Side-chain swaps in a minibinder against a ricin B lectin domain-containing protein

The starting design was a three-helix minibinder of 63 residues, modelled against a ricin B lectin domain-containing protein from Zooshikella ganghwensis. Every structure and binding effect described here was computed, and none was measured.

Target sequence: MKKYISSIAISLALVGAGLSANSYAADAVTIRSASLVATTSGSNLDLYHLYLRDTGTKELYLRRDAYADWTLKSVGGGWFNIVSIHRPSGCIYDSSGSDLAKYDSSCNSDSPRAEWKLQLVNNDFKIVNKLGRCLELHPDRMRLKAVACKPNKLQQFRVY

Starting binder: MLEPEFFRGYLLYAIQKLEANGGSTEKAAELLKLIKEKKGKITVEEFQEIVNKTIKEEKEKKQ

Modelled complex:
Amino acid sequence: MKKYISSIAISLALVGAGLSANSYAADAVTIRSASLVATTSGSNLDLYHLYLRDTGTKELYLRRDAYADWTLKSVGGGWFNIVSIHRPSGCIYDSSGSDLAKYDSSCNSDSPRAEWKLQLVNNDFKIVNKLGRCLELHPDRMRLKAVACKPNKLQQFRVY
Amino acid sequence: MLEPEFFRGYLLYAIQKLEANGGSTEKAAELLKLIKEKKGKITVEEFQEIVNKTIKEEKEKKQ
Repeated sequence: MKKYISSIAISLALVGAGLSANSYAADAVTIRSASLVATTSGSNLDLYHLYLRDTGTKELYLRRDAYADWTLKSVGGGWFNIVSIHRPSGCIYDSSGSDLAKYDSSCNSDSPRAEWKLQLVNNDFKIVNKLGRCLELHPDRMRLKAVACKPNKLQQFRVY
Repeated sequence: MLEPEFFRGYLLYAIQKLEANGGSTEKAAELLKLIKEKKGKITVEEFQEIVNKTIKEEKEKKQ
């Protein structure tokens, strides 16, 4: 079975089926940093994008390996929960007190801390919750934070 | 220009915007078709204009 056929069919099935706007939640997406991150390997500078991955932890990390770990499950009004295909009872939430984005294993889907939207900035997206806070890549530990929204490329992602 | 690799993200953005404004999934299908026909030859600004126009037309039909 070819991956390309599956990807195209999923997109068309979500829209073309017409059964429910919320049925697009079945399609997993990749969430990639908009920025390139640098590291040194010997005398060479190595540039790469980071991908939000489900590492099985409460803390959210980004890795070099691309994979579609996430479903954007609509909760109405243009808001969605970000749910791991591996831990589907949970969702990403803004912990607020520690400026961390965390994975809650028992999703409170109606919490403004767990309801996100895409905000288009040029070709990229900011991912903004109902509290008006943004997901942000912090490359020091390759970690995902939830912080005040700023004109910062570390708060910009490709979602696909 | 909208890059084909990322079309699904822009479609999801459009769906969420329609949902926020009471639009129909049928209009999202039309947006997907348009994006595919253009093969990424529309700019992000043109895409946003199309989404906003679609939302306006949906609102006018419900009045």

The binder lay with its first helix along the target. Near the beginning of that helix, binder F6 and R8 rested on target Y160, while E3 in the preceding loop formed a salt bridge with target R158. In the middle, binder Y10 and Y13 covered a hydrophobic patch formed by target L118, L120 and F125. Farther along, binder Q16 and E19 made hydrogen bonds in and around the target's glycine-rich turn, G76 to G78. The third helix added V44, F47 and Q48, gathered around target L120.

Each variant was compared with the parent sequence, meaning the best design at that point. Swaps always refer to binder positions.

The variant F6Y/T25K/V44Q was predicted to be strongly damaging. Binder Y6 kept the ring contacts with target R158 and Y160 and added a hydrogen bond to target R32, while K25 in the second helix only grazed the target. Binder Q44 bonded to the backbone of target N122 but gave up the valine's contacts with target L120 and N123. The new hydrogen bonds may not have repaid the lost nonpolar packing, although no swap was isolated.

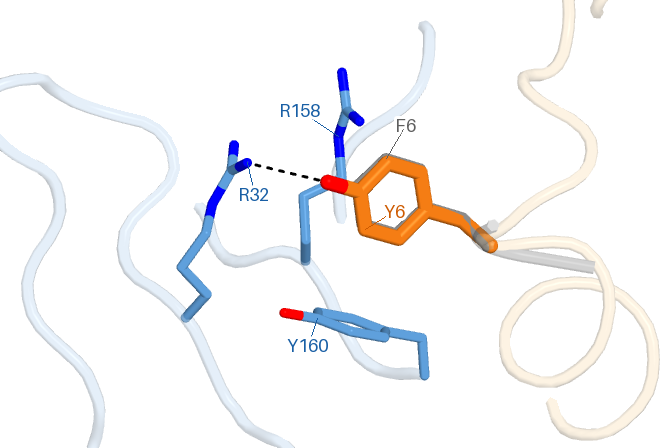
F6Y is shown beside target R32, R158 and Y160, with the old side chain in gray, the new one in orange and target residues in blue. These views use one predicted model apiece and draw its polar contacts as dashes; the text follows the consensus of the predictions, so the two can differ.

With R8M/V44L, predicted binding was greatly reduced. Binder R8 had hydrogen-bonded to the backbone of target A28 and Y160, whereas methionine, which has no side-chain donor, simply lay against target Y24 and Y160. Binder L44 kept the valine's partners, and binder E5 came to rest on target Y160. Either the altered chemistry at position 8 or the extra bulk at 44 could have been responsible.

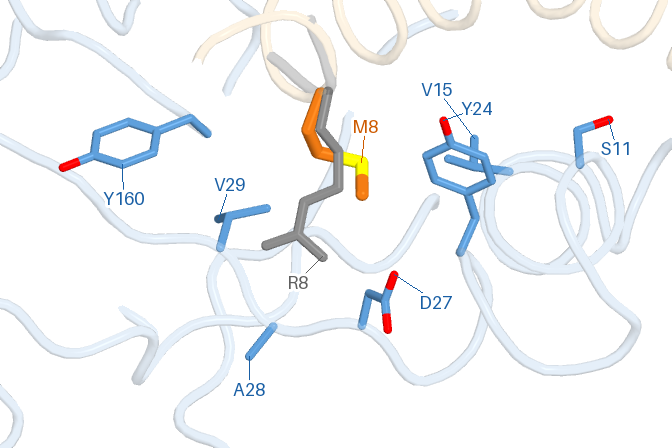
R8M is shown with target Y24, A28 and Y160.

E5D/E19K/Q48M was predicted to destabilize the complex severely, and the binder could not be placed reliably. In the parent sequence, E19 had hydrogen-bonded to target S74 and the backbone of target G78. A carboxylate accepts bonds from hydroxyls and backbone amides, which a lysine side chain cannot do. This was a plausible cause, though the light touch of binder E5 on target Y160 and the packing of binder Q48 on target L120 were also at stake.

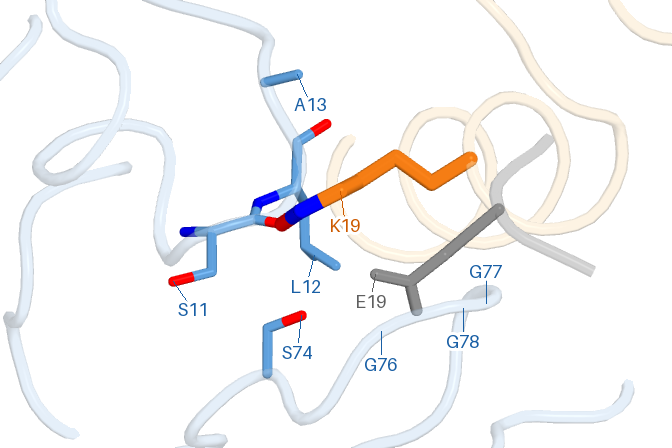
E19K is shown near target S74, G76, G77 and G78.

For M1H/Y13S, predicted binding fell sharply, and no dependable arrangement of the two chains emerged. Binder M1 had hardly reached the target, but Y13 had spread its ring over target L118, L120 and F125. Serine is too small and polar to cover such a patch, making Y13S the likelier source of the loss.

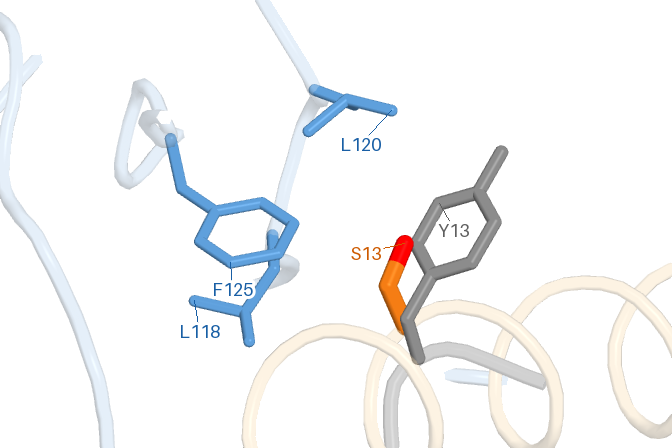
Y13S is shown with target L118, L120 and F125.

The pair G9R/L12Q was predicted to be highly damaging. Binder G9 had come close enough to target V159 for their backbones to hydrogen-bond, and binder L12 had leaned on target Y24. The variant sat in a different orientation, with R9 forming a salt bridge to target D140 and Q12 meeting target V37, A38 and P139. The original close approach probably left no room for arginine.

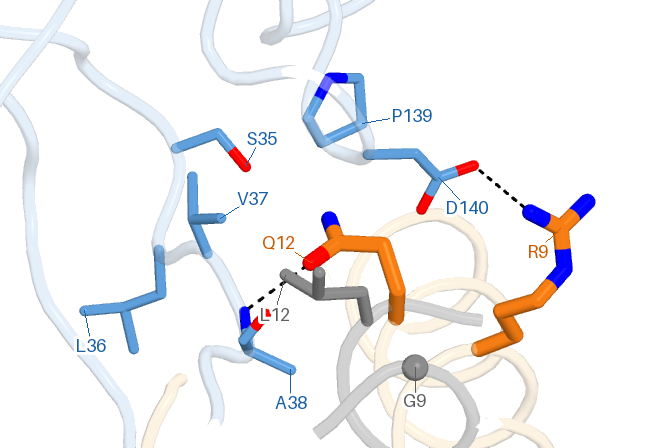
L12Q and G9R are shown with target V37, A38, P139 and D140, with the old binder overlaid on the new pose.

Y10V/T25K greatly reduced predicted binding and left the binder's position uncertain. Binder Y10 had lain against target L120, N123 and F125 and bonded to the backbone of N123, whereas binder T25 had no lasting contact. Valine lacks both the reach and the hydroxyl of tyrosine and is less suited to a helix, so position 10 offered the readier explanation.

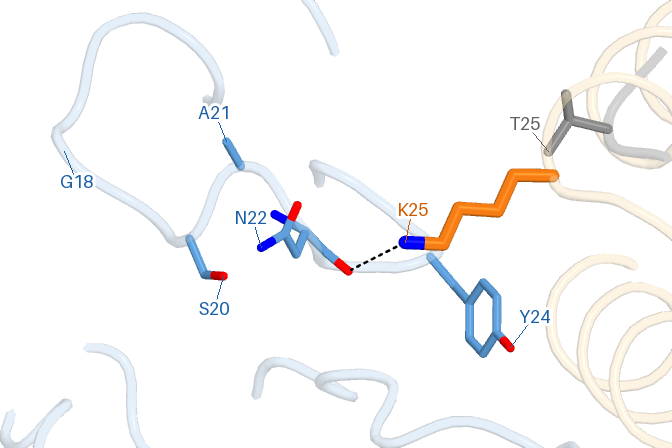
T25K is shown near target S20, A21, N22 and Y24.

The combination E5W/E19Y/T25I was predicted to be strongly destabilizing to the complex. No trustworthy pose was obtained, so the new side chains could not be assigned partners. The carboxylate facing the target's glycine-rich turn had again been removed, and the larger, more hydrophobic residues apparently offered no substitute.

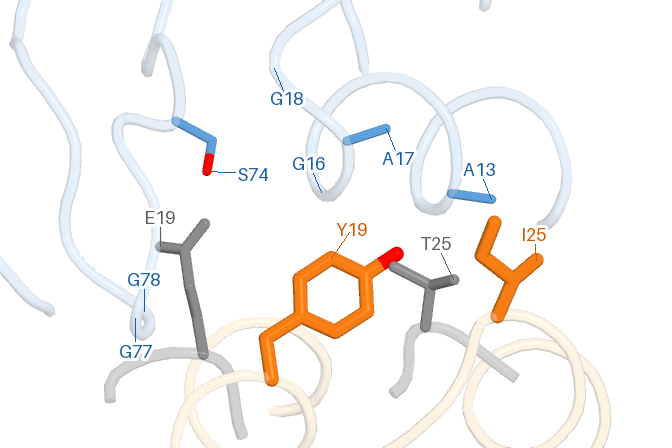
E19Y and T25I are shown with target G16, A17, S74, G77 and G78.

Predicted binding was reduced by Q16N/E26K. Binder Q16 had packed along target G78, K117 and L118 and bonded to the L118 backbone. The shorter asparagine kept that bond, added one to the backbone of target G78 and touched target F80. Meanwhile binder E19 lost its own bond to G78 and its packing on the turn. As binder residue 26 stayed clear of the target, the result suggested that asparagine had gained its contact at a neighbour's expense.

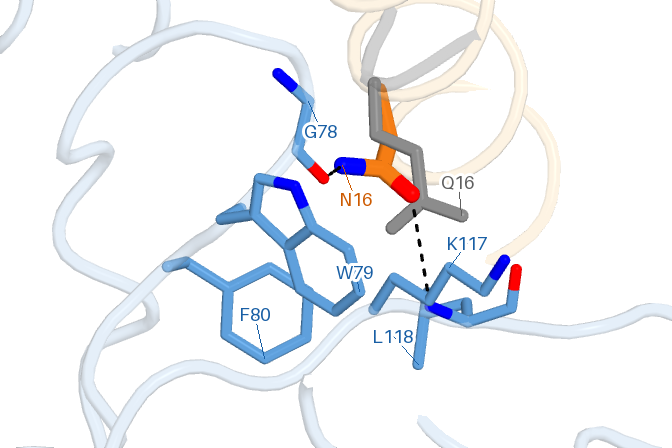
Q16N is shown among target G78, F80, K117 and L118.

F6L/R8E/Q48R was predicted to be severely damaging, with no well-defined complex. The swaps removed the binder ring that had rested on target R158 and Y160 and introduced a charge where binder Q48 had met target L120. They also replaced the hydrogen-bond donor at binder position 8 with a carboxylate, a poor partner for backbone carbonyls. Any of these could have contributed.

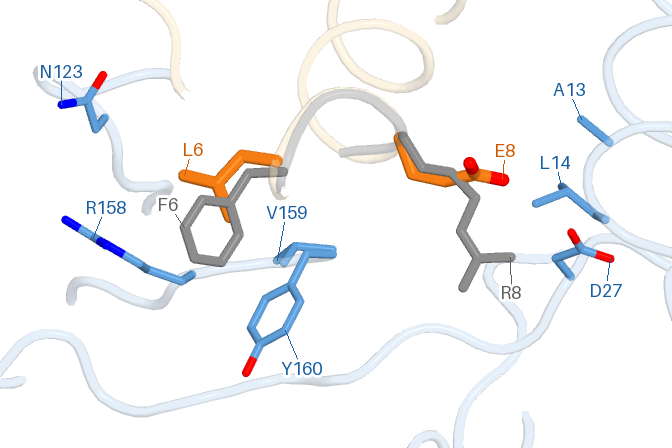
R8E and F6L are shown with target D27, R158, V159 and Y160.

With R8K/G23V, predicted binding was improved. The binder shifted, and K8 retained the bond to the backbone of target A28 and the packing on target Y160, while giving up arginine's bond to the Y160 backbone. Binder residue 23, in a loop, made no lasting contact before or after. The contacts did not explain the gain, and neither swap could be credited alone. This variant became the parent sequence.

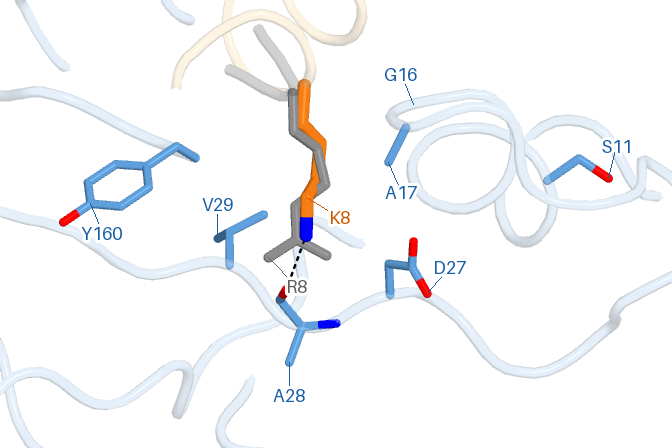
R8K is shown with target D27, A28, V29 and Y160.

V44Q/F47L was predicted to destabilize the complex greatly. In a shifted pose, binder Q44 touched target L120 and N122, where valine had touched L120 and N123. Binder F47 no longer had a persistent target contact in the parent sequence, and leucine made none. These modest differences did not account for so large an effect, though a polar residue at 44 or a smaller one at 47 might have disturbed the seating of the third helix.

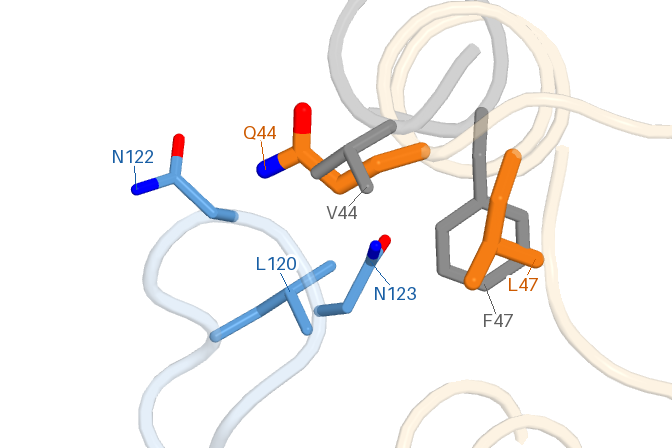
V44Q and F47L are shown beside target L120, N122 and N123.

The variant G9R/E19Q/K62R was predicted to be very damaging and could not be positioned with any certainty. Binder K62 had been away from the interface, but the other swaps put bulk at the close approach to target V159 and removed the charge facing target S74 and G78. Because G9R was present, the result did not show whether glutamine alone could serve at 19.

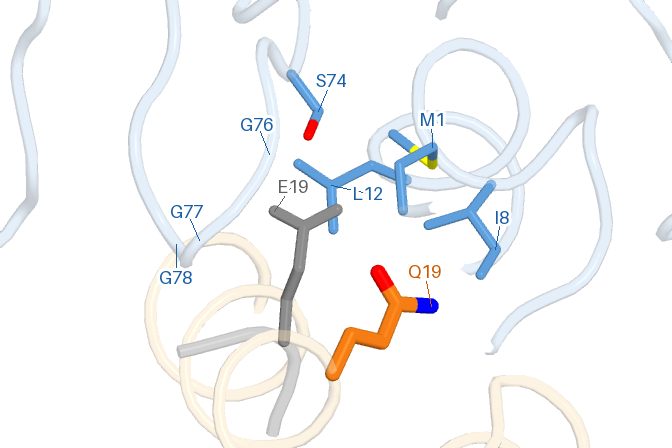
E19Q is shown near target S74, G76, G77 and G78, with the variant overlaid on the earlier design's pose.

The combination L2I/I15M/G22N was predicted to be advantageous. Binder I15 had rested on target L12, and after a shift in pose M15 reached target S11, V15 and Y24. The longer, flexible methionine may have fitted this N-terminal stretch better, although binder residues 2 and 22 could have acted indirectly from their loops. The backbone bond between binder G9 and target V159 disappeared, so it was evidently dispensable. All three swaps were carried into the parent sequence.

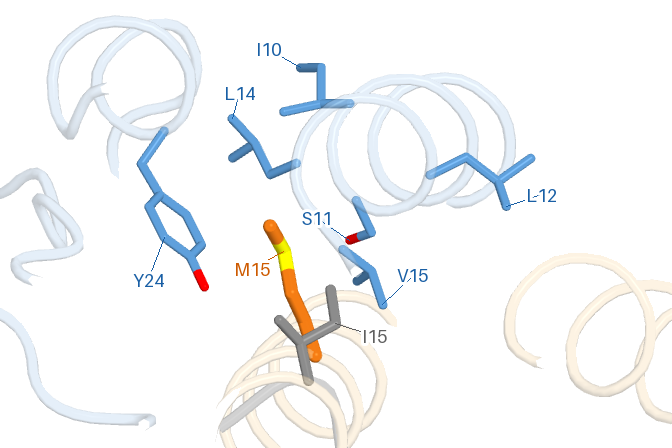
I15M is shown with target S11, L12, V15 and Y24.

For E19K/V23N, predicted binding was much reduced, and the model offered no reliable placement. Binder V23 had only brushed target G16, whereas E19 had still been bonded to target S74 and G78. Charge reversal at the glycine-rich turn was again the more probable cause.

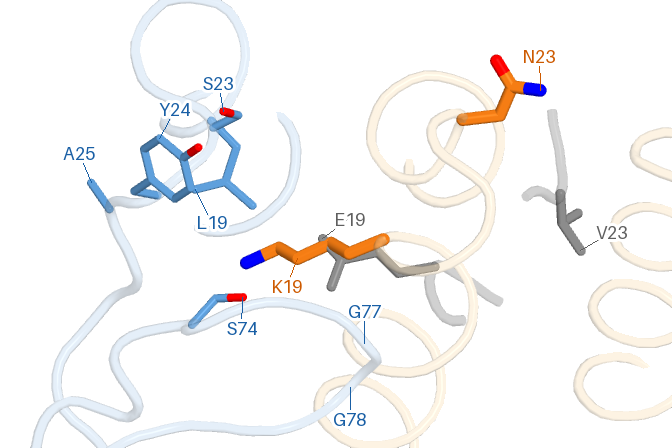
E19K and V23N are shown with target Y24, S74, G77 and G78.

F6Q/F7D was predicted to be strongly damaging. Binder Q6 stayed against target R158 and bonded to the backbone of target N123, but lost the ring's contact with target Y160. Binder F7 had packed against target Y4, and aspartate found no steady partner. The shifted binder gained a salt bridge from E5 to target R158 and a contact from K8 to target V29, yet these apparently could not replace the aromatic packing.

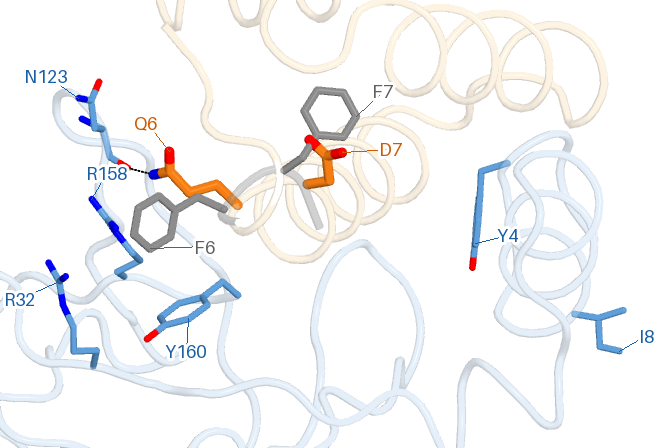
F6Q and F7D are shown with target Y4, N123, R158 and Y160.

With E5D/Y10D, the complex was predicted to be far less stable, and its geometry was left unresolved. Binder E5 had been lying on target Y160, which a shorter side chain might not reach. Probably more costly, aspartate at binder position 10 put a small charged group where a ring had covered target L120 and F125.

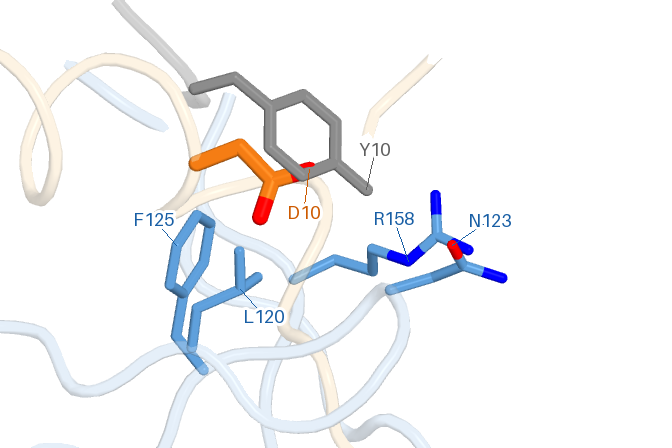
Y10D is shown with target L120, N123 and F125, with the variant overlaid on the earlier design's pose.

L11A/E19R/A20I brought a large reduction in predicted binding. The pose moved, and binder R19 merely skimmed target G78, making none of glutamate's hydrogen bonds. Binder A11 lost the leucine's packing on target I8, while binder I20 made no more of target G77 and G78 than alanine had. A polar anchor and a nonpolar contact had thus been given up with little in return.

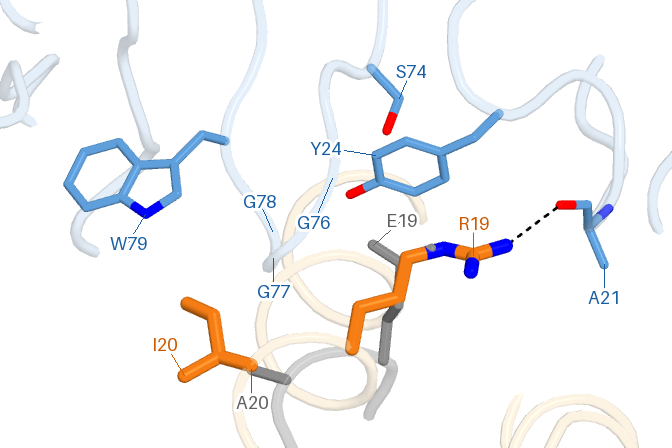
E19R and A20I are shown beside target S74, G76, G77 and G78.

The pair K8Y/T25V was predicted to be tolerated, with binding essentially unchanged. As the binder shifted, Y8 settled on target D27 and V29 in place of lysine's contacts with target A28 and Y160. Binder residue 25 lost its faint touch on target G16 and A17, and binder Y10 no longer packed against target N123. Position 8 therefore did not seem to require a positive charge when other packing was available. The parent sequence was retained.

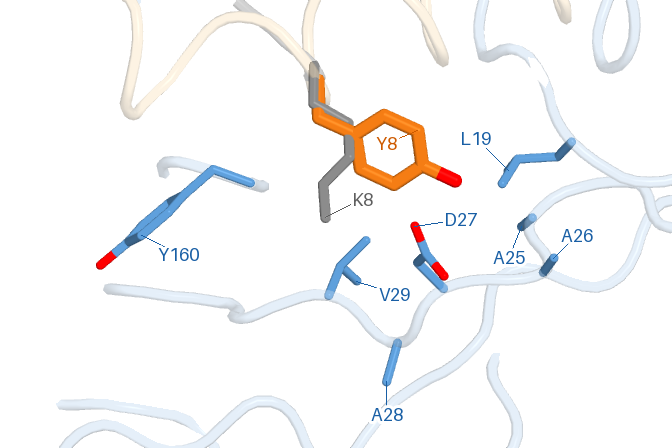
K8Y is shown with target D27, A28, V29 and Y160.

K17E/I35L was predicted to stabilize the complex. Binder E17 just reached target L118, where lysine had made no steady contact, and binder residue 35 in the second helix remained off the interface. The pose shifted, and binder Y10 lost its packing on target N123 while keeping the hydrogen bond. These contacts gave no clear reason for the gain, which may have arisen within the binder. Both swaps were kept.

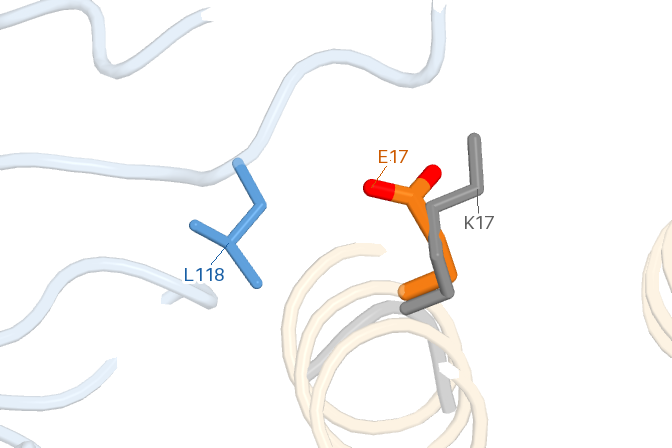
K17E is shown beside target L118.

The best design overall carried L2I/R8K/I15M/K17E/G22N/G23V/I35L. Its predicted binding was greatly improved over the start, and its interface was modelled with confidence.

Final binder: MIEPEFFKGYLLYAMQELEANNVSTEKAAELLKLLKEKKGKITVEEFQEIVNKTIKEEKEKKQ

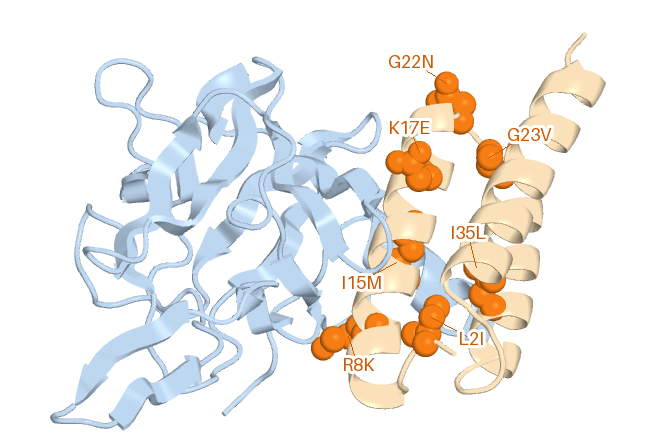
The whole final complex is shown with the target in pale blue, the binder in pale orange and the side chains that differ from the start as orange spheres.

The predictions favored a binder whose first helix joined three parts of the target. At target R158 and Y160, they favored an aromatic F6 in the binder, supported by E5 and by K8, which also bonded to the backbone of target A28; tyrosine was a tolerated alternative at 8. Over target L118, L120 and F125, they favored the broad rings of binder Y10 and Y13, with V44 and Q48 closing in from the third helix. Around the glycine-rich turn, they favored the reach of binder Q16 and a carboxylate at 19 to accept hydrogen bonds from target S74 and G78.

Since swaps always came in groups, these preferences remained inferences. The changes to avoid were those that accompanied predicted losses: shrinking the interface rings, replacing binder E19, shortening Q16, putting arginine at G9, or exchanging V44 for a larger or more polar residue. New hydrogen bonds and salt bridges did not by themselves signal better predicted binding. The favored variants left the central aromatic and polar anchors intact, and combined a conservative swap at position 8 with changes at the rim of the interface and beyond it.